User: The target is the CGNR zinc finger domain-containing protein from Bordetella.

Target sequence: MDNSGGQRWGPESFVGGHPYLDFLNTGGGKTKARDVRGFADWAGLLDWLAAAGQLEPGERAGLQRLAAGRPARAALDRLVAHRENAYEVLAAVAHGLPPPAAGVARLENDLRAALRHATLRLSAPGPGAWRVDAAAAGLDLPRHRLALAAQTLIADGLLPRLRQCEACSWLFLDTSRGGRRRWCSMATCGNRAKARRHYRAQSPAD

Starting binder: RPLAYLSAEELREAIRAALRRLRRRRAAGDASDDDDSVLSKLEYMERNFKRYRKSPEGVRAFGRRLEELLAS

A model of the two together, with the target as the first chain:
Amino acid sequence: MDNSGGQRWGPESFVGGHPYLDFLNTGGGKTKARDVRGFADWAGLLDWLAAAGQLEPGERAGLQRLAAGRPARAALDRLVAHRENAYEVLAAVAHGLPPPAAGVARLENDLRAALRHATLRLSAPGPGAWRVDAAAAGLDLPRHRLALAAQTLIADGLLPRLRQCEACSWLFLDTSRGGRRRWCSMATCGNRAKARRHYRAQSPAD
Amino acid sequence: RPLAYLSAEELREAIRAALRRLRRRRAAGDASDDDDSVLSKLEYMERNFKRYRKSPEGVRAFGRRLEELLAS
Repeated sequence: MDNSGGQRWGPESFVGGHPYLDFLNTGGGKTKARDVRGFADWAGLLDWLAAAGQLEPGERAGLQRLAAGRPARAALDRLVAHRENAYEVLAAVAHGLPPPAAGVARLENDLRAALRHATLRLSAPGPGAWRVDAAAAGLDLPRHRLALAAQTLIADGLLPRLRQCEACSWLFLDTSRGGRRRWCSMATCGNRAKARRHYRAQSPAD
Repeated sequence: RPLAYLSAEELREAIRAALRRLRRRRAAGDASDDDDSVLSKLEYMERNFKRYRKSPEGVRAFGRRLEELLAS
């Protein structure tokens, strides 16, 4: 649960139903606040990227080499700033509210920057895609790749299913048959919420 | 009148009044699953209201959302 000695990214970390939401959920997760930063350092980010399937062969070693003697902390801070802004935008959307205009503008700028570091790849028989040029992106490769992942969430008709967990800050896509999923995970937030409700029912306040 | 026509201050008070009512119901052990779900959504609105209070469009959107939540 609270293993502060090393970050371990198991199945409970990947409950958003979309890669970009799994990225947003590297922050928060205990309360309704964004109470967990997620990435303590560059190595922790690389661990998450690997677990999330966001690294191509050789990229982990390359990003480790680039970080030696370089300001990887600044690149990590830019990624976290992107994450927190996108979270605020998408949380508003999940609640059926207009997102903050400044936040939308920043997200748009991040997408434009990612595209400037990407090449359109058309190959048969596979689907075409924008691919981030690792050499051009350098230490910002993770930020640009994840920003492009947001495009499929935003553009592909998925936003009507976007929900915020009722017990913590995390966001997820509700693909349940009834459209009434309340928590990011029944095994964690759902069970804790039901336990708290049960406790209150046995001991109502005066 | 429709909650979308409330002033920003009236709307903030309506959100707070709904929160107080639902929190009292929860404390008394009388809250349904639906009440708890609405409470969670109103808490988001209260936390974020300041961001929207100077935007006529934002205030109207909050009013419509509050109306939806209280109707269901």

Expert: Every structure and binding outcome discussed here is computed, with no measurement behind it.

User: Does the first candidate, with A28W, Y44H and R51Y, favour binding or disfavour it?

Expert: It is predicted to disfavour binding strongly. In the starting binder, Y44 on helix 2 lies against the target's A91, H95 and L97 and hydrogen-bonds to the backbone of A92. Binder R51 rests on target P100, while A28 only grazes P204 and A205. The candidate has no reliable pose. Histidine may be too short to replace the tyrosine, but any of the changes could contribute.

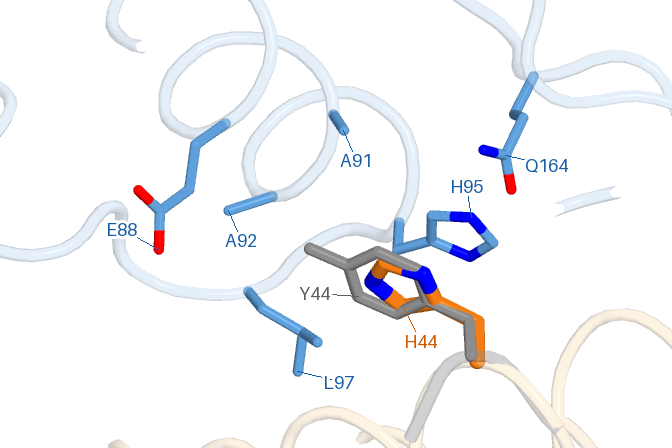
Y44H beside the target's A91, A92, H95 and L97, with the old side chain gray, the new one orange and target residues blue. Dashes in these pictures mark polar contacts in a single prediction; a bond that most other predictions lack is treated as absent in the text.

User: Comment on whether Y44L with F62Y favours or disfavours binding.

Expert: The pair strongly disfavours predicted binding, and no trustworthy pose emerges. Leucine keeps position 44 hydrophobic but lacks the ring and hydroxyl. F62, on the binder's helix 3, normally touches target L97, so both changes affect the same patch.

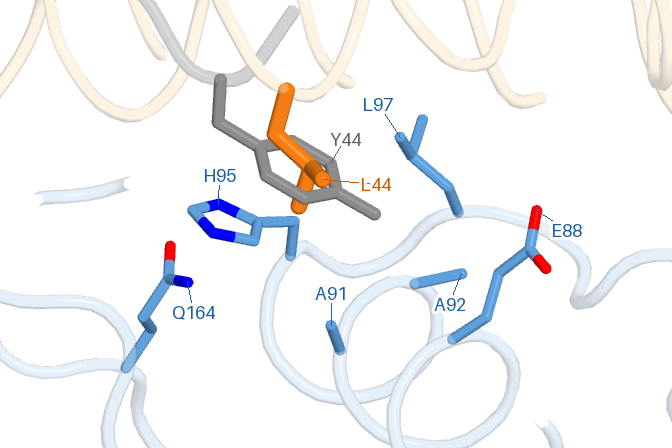
Y44L with the target's A91, A92, H95 and L97.

User: Do D36Q, K41Q and Y44I improve binding, or are they a liability?

Expert: They're a major predicted liability. Binder D36 and K41 form salt bridges with the target's R197 and E166, respectively, which neutral glutamines cannot do. Isoleucine also removes the ring at 44. With the pose uncertain, these costs cannot be separated.

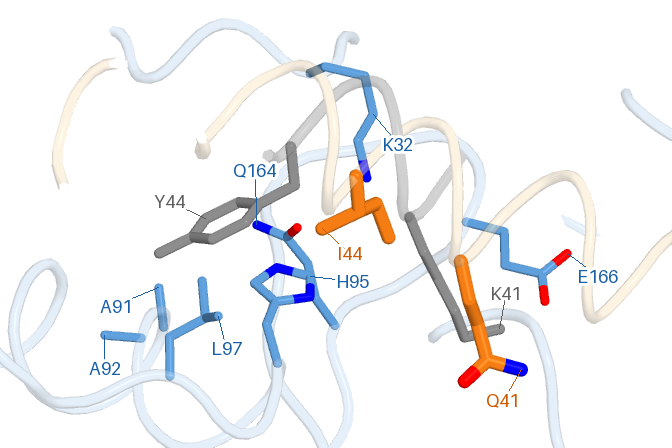
Y44I and K41Q near the target's H95, L97 and E166.

User: Do Y44K, A61G and F62Y favour binding or disfavour it?

Expert: They disfavour it heavily in the prediction, leaving no dependable pose. Lysine brings a charge to a position that faces largely nonpolar surface. Glycine removes the methyl group that binder A61 sets against target P98, and may loosen helix 3.

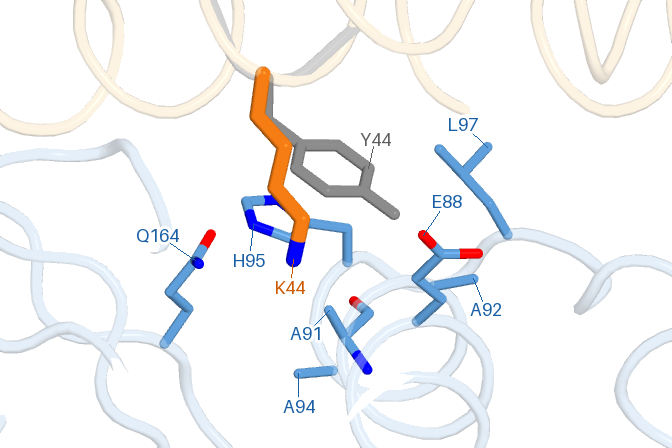
Y44K, laid onto the earlier design's pose, beside the target's A91, A92, H95 and L97.

User: Comment on how D33Y, K41S, Y44T and F62Y affect binding.

Expert: They are expected to disfavour it sharply. Binder D33 pairs with the target's R182 and R197, and K41 with E166; neither replacement is charged. Threonine is also far smaller than Y44. The pose is again unresolved, so the starting design remains the incumbent.

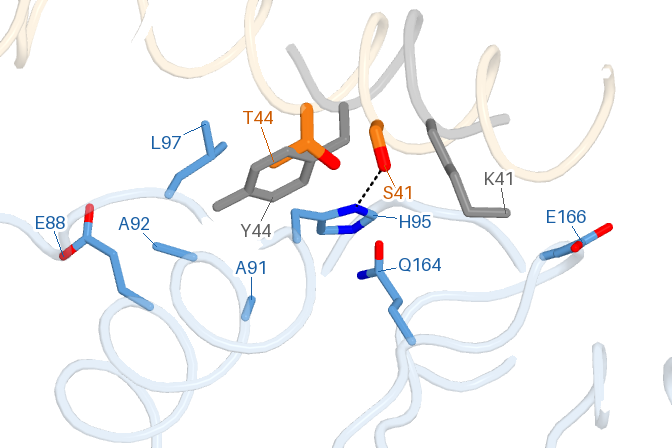
Y44T and K41S with the target's A92, H95, L97 and E166.

User: Do A14V, R25K and R26A improve binding, or are they a liability?

Expert: They improve predicted binding, and this candidate becomes the incumbent. All lie on the binder's helix 1, where 14 and 25 make no lasting target contact before or after. R26 presses against target R200, putting positive charges together, whereas alanine just brushes it. Relief of that repulsion is a plausible reason, though R26A is not tested alone.

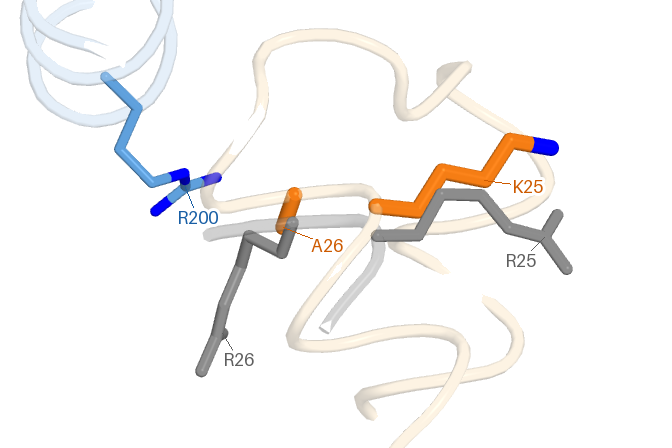
R26A and R25K with the target's R200.

User: Do A31V, D33G and Y52W favour binding or disfavour it?

Expert: They strongly disfavour modelled binding. Binder position 31, in a loop, keeps its backbone hydrogen bond to target R197. G33 trades the salt bridges to R182 and R197 for a backbone hydrogen bond to R182. W52 still bonds to the backbone of target P98, but leans on A92 instead of L97 and P98. The lost charge and the shifted ring are both suspects.

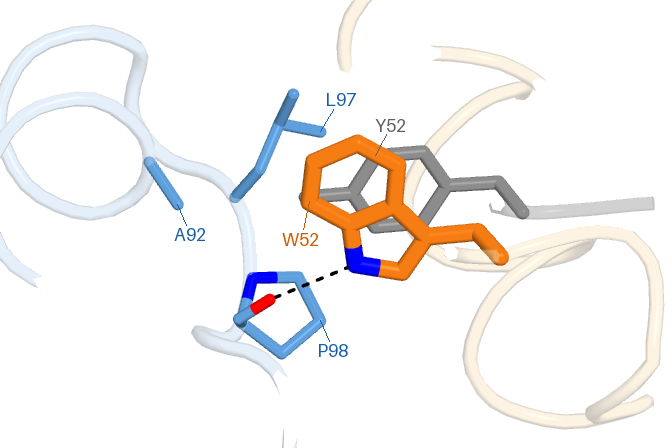
Y52W beside the target's A92, L97 and P98.

User: Comment on whether M45F, Y52I and R65Y favour or disfavour binding.

Expert: They disfavour it greatly, by prediction, and no credible pose is found. The original binder residues all meet target L97, M45 only lightly. Y52 and R65 also hydrogen-bond to the target backbone at P98 and H95, respectively. Isoleucine's side chain cannot make such a bond, and the new rings may fit poorly.

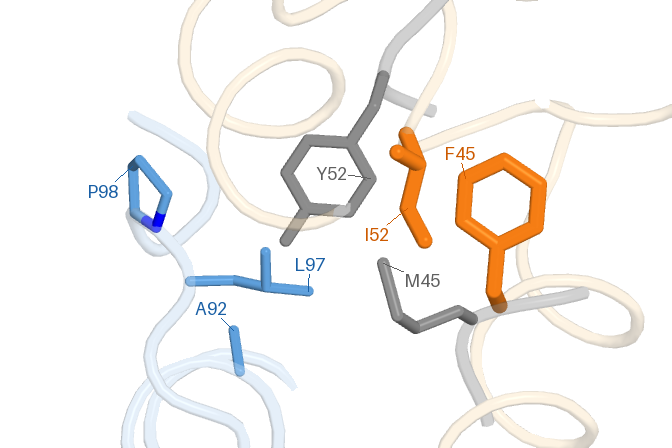
Y52I and M45F near the target's A92, L97 and P98.

User: Do A27G, R51L and F62Y improve binding, or are they a liability?

Expert: Neither; they're about neutral in the prediction, so the incumbent stays. Binder position 27 still skims target R200 and P204. L51 gives up arginine's salt bridge to target E88 and its contact with P100, resting against E88 instead. Y62 touches target L97 as phenylalanine does. This suggests that F62Y is tolerable, and that its companions account for the earlier losses.

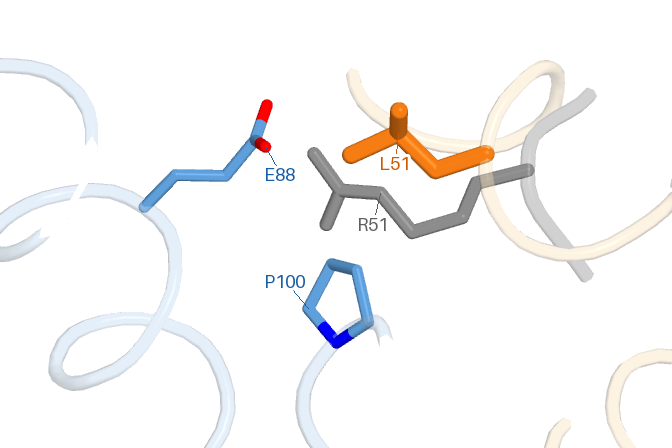
R51L with the target's E88 and P100.

User: Do D33N, S40N, R47Y and F62Y favour binding or disfavour it?

Expert: They are computed to disfavour it strongly. Binder N33 offers the target's R182 and R197 only neutral hydrogen bonds. N40 stays against target E166 but bonds to K32 instead of the E166 backbone. Y47 loses a faint touch on target K32, and Y62 stays on L97. Elsewhere, binder D36 gains a salt bridge to R182, but S32 loses its backbone bond to R197 and K41 its bridge to E166. Weaker charge pairing may explain the drop.

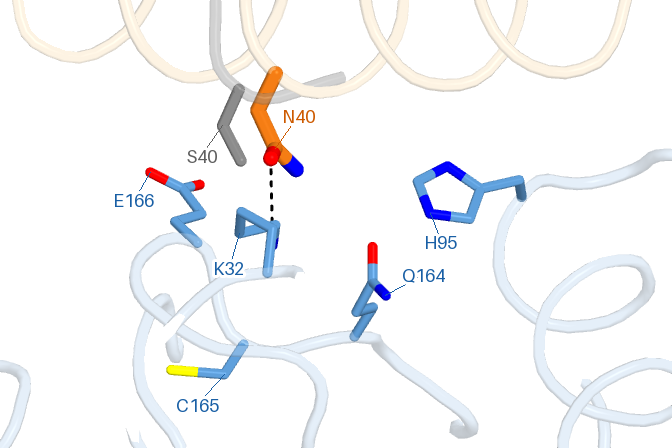
S40N among the target's K32, Q164 and E166.

User: Comment on whether D30R with N48H favours or disfavours binding.

Expert: The pair favours predicted binding and is carried forward in a new incumbent. The contacts don't explain why. Binder loop position 30 has no persistent target contact either way, and H48 on helix 2 gains only a glancing one with target E88.

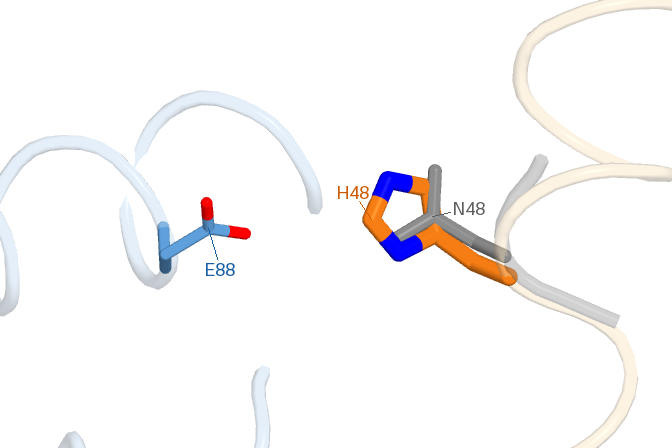
N48H beside the target's E88.

User: Do A26G, D33T and D36N improve binding, or are they a liability?

Expert: They're a large liability in the model. Binder G26 loses a slight contact with target R200. T33 merely lies against target R182, without aspartate's salt bridges, and N36 remains marginal, near E166, R182 and R197. Binder K41 also loses its bridge to E166. Removing both acids probably leaves the target's arginines poorly matched.

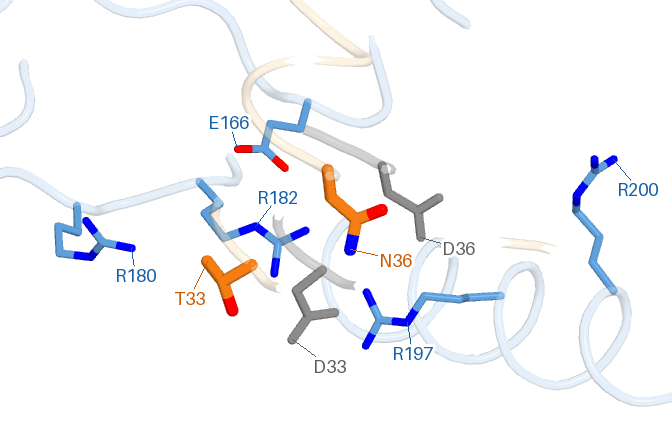
D33T and D36N with the target's E166, R182 and R197.

User: Do S32Y and Y52I favour binding or disfavour it?

Expert: They strongly disfavour predicted binding. Binder Y32 gains a backbone hydrogen bond to target R197, but I52 hardly reaches P98, losing tyrosine's hydrogen bond and its packing with L97. Binder R51 abandons target E88 for the P98 backbone, and S37 bonds to R182. The new bonds apparently don't compensate for the missing tyrosine.

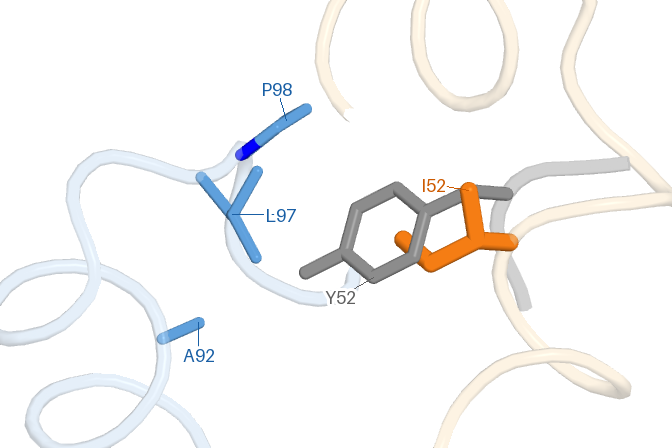
Y52I near the target's A92, L97 and P98.

User: Comment on the effect of D33G, R51W, Y52L and R65M on binding.

Expert: They are expected to disfavour it severely, with no convincing pose. The changes remove the groups behind the binder's salt bridges to target R182, R197 and E88, and its hydrogen bonds to the backbone of P98 and H95. No single change can be blamed.

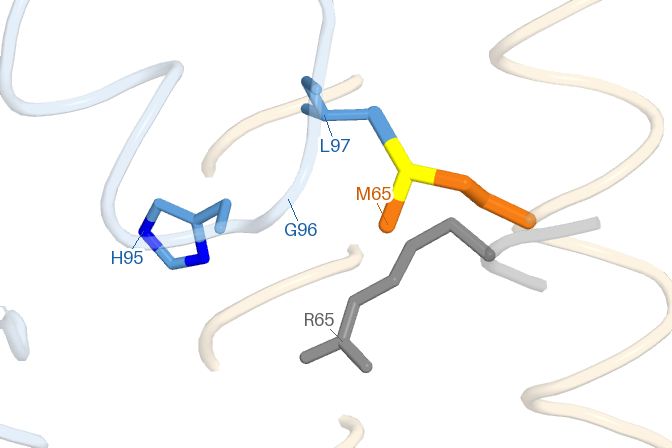
R65M beside the target's H95, G96 and L97.

User: Do A26T and Y44L improve binding, or are they a liability?

Expert: They're a predicted liability, plain though less severe. Binder T26 only grazes target R200 and A201. L44 keeps contact with target H95 but leaves A91, A92 and L97 for K32, Q164 and E166, losing the backbone hydrogen bond. Binder D36 and S37 engage the target's arginines more, while the bridges from D33 to R182 and K41 to E166 disappear. Tyrosine may help hold helix 2 in register.

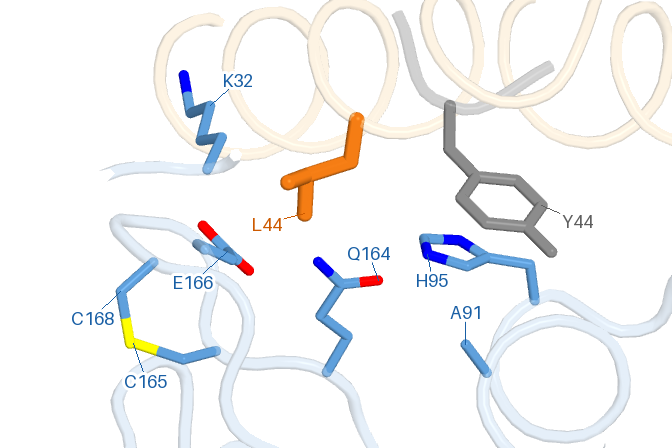
Y44L with the target's K32, H95, Q164 and E166.

User: Do L3F, Y5D, D34A and D36E favour binding or disfavour it?

Expert: They favour predicted binding, and this candidate replaces the incumbent. Binder positions 3, 5 and 34 have no stable target contact before or after. D36 by now only skirts target R182 and R197, whereas E36 forms a salt bridge with R182 and lies along R197. Glutamate's longer reach is a likely explanation, though the other changes may contribute.

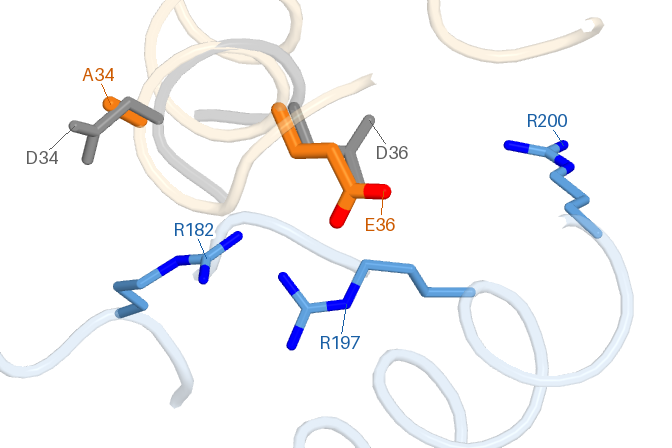
D36E and D34A with the target's R182, R197 and R200.

User: Which design is best overall?

Expert: That last candidate, which is predicted to bind far better than the start, with a confidently modelled interface. It carries L3F, Y5D, A14V, R25K, R26A, D30R, D34A, D36E and N48H.

Final binder: RPFADLSAEELREVIRAALRRLRRKAAAGRASDADESVLSKLEYMERHFKRYRKSPEGVRAFGRRLEELLAS

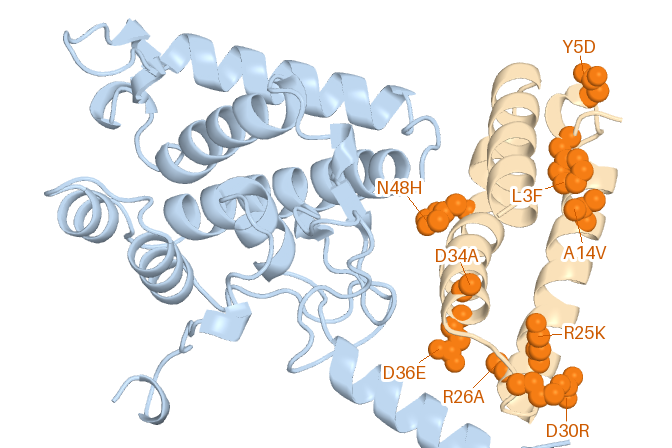
The final complex, with the target pale blue, the binder pale orange and side chains that differ from the start as orange spheres.

User: What does this target want from a binder?

Expert: The predictions favour tyrosines at binder positions 44 and 52, each combining ring packing with a hydrogen bond to the target backbone. Y44 covers target A91, A92, H95 and L97, and Y52 covers L97 and P98. Binder M45, A61 and R65 surround that patch, with R65 also bonding to the H95 backbone.

They also favour matched charges along helix 2: aspartate at binder 33 and glutamate at 36 for the target's R182 and R197, and lysine at 41, supported by S37 and S40, for target E166. Alanine at binder 26 appears to suit the neighbourhood of target R200, while 51 and 62 seem to allow some variation.

The things to avoid are a positive charge beside target R200, a neutral residue at binder 33, and replacing Y44 or Y52. Every candidate that removes D33 or either tyrosine has worse predicted binding, although each carries other changes too.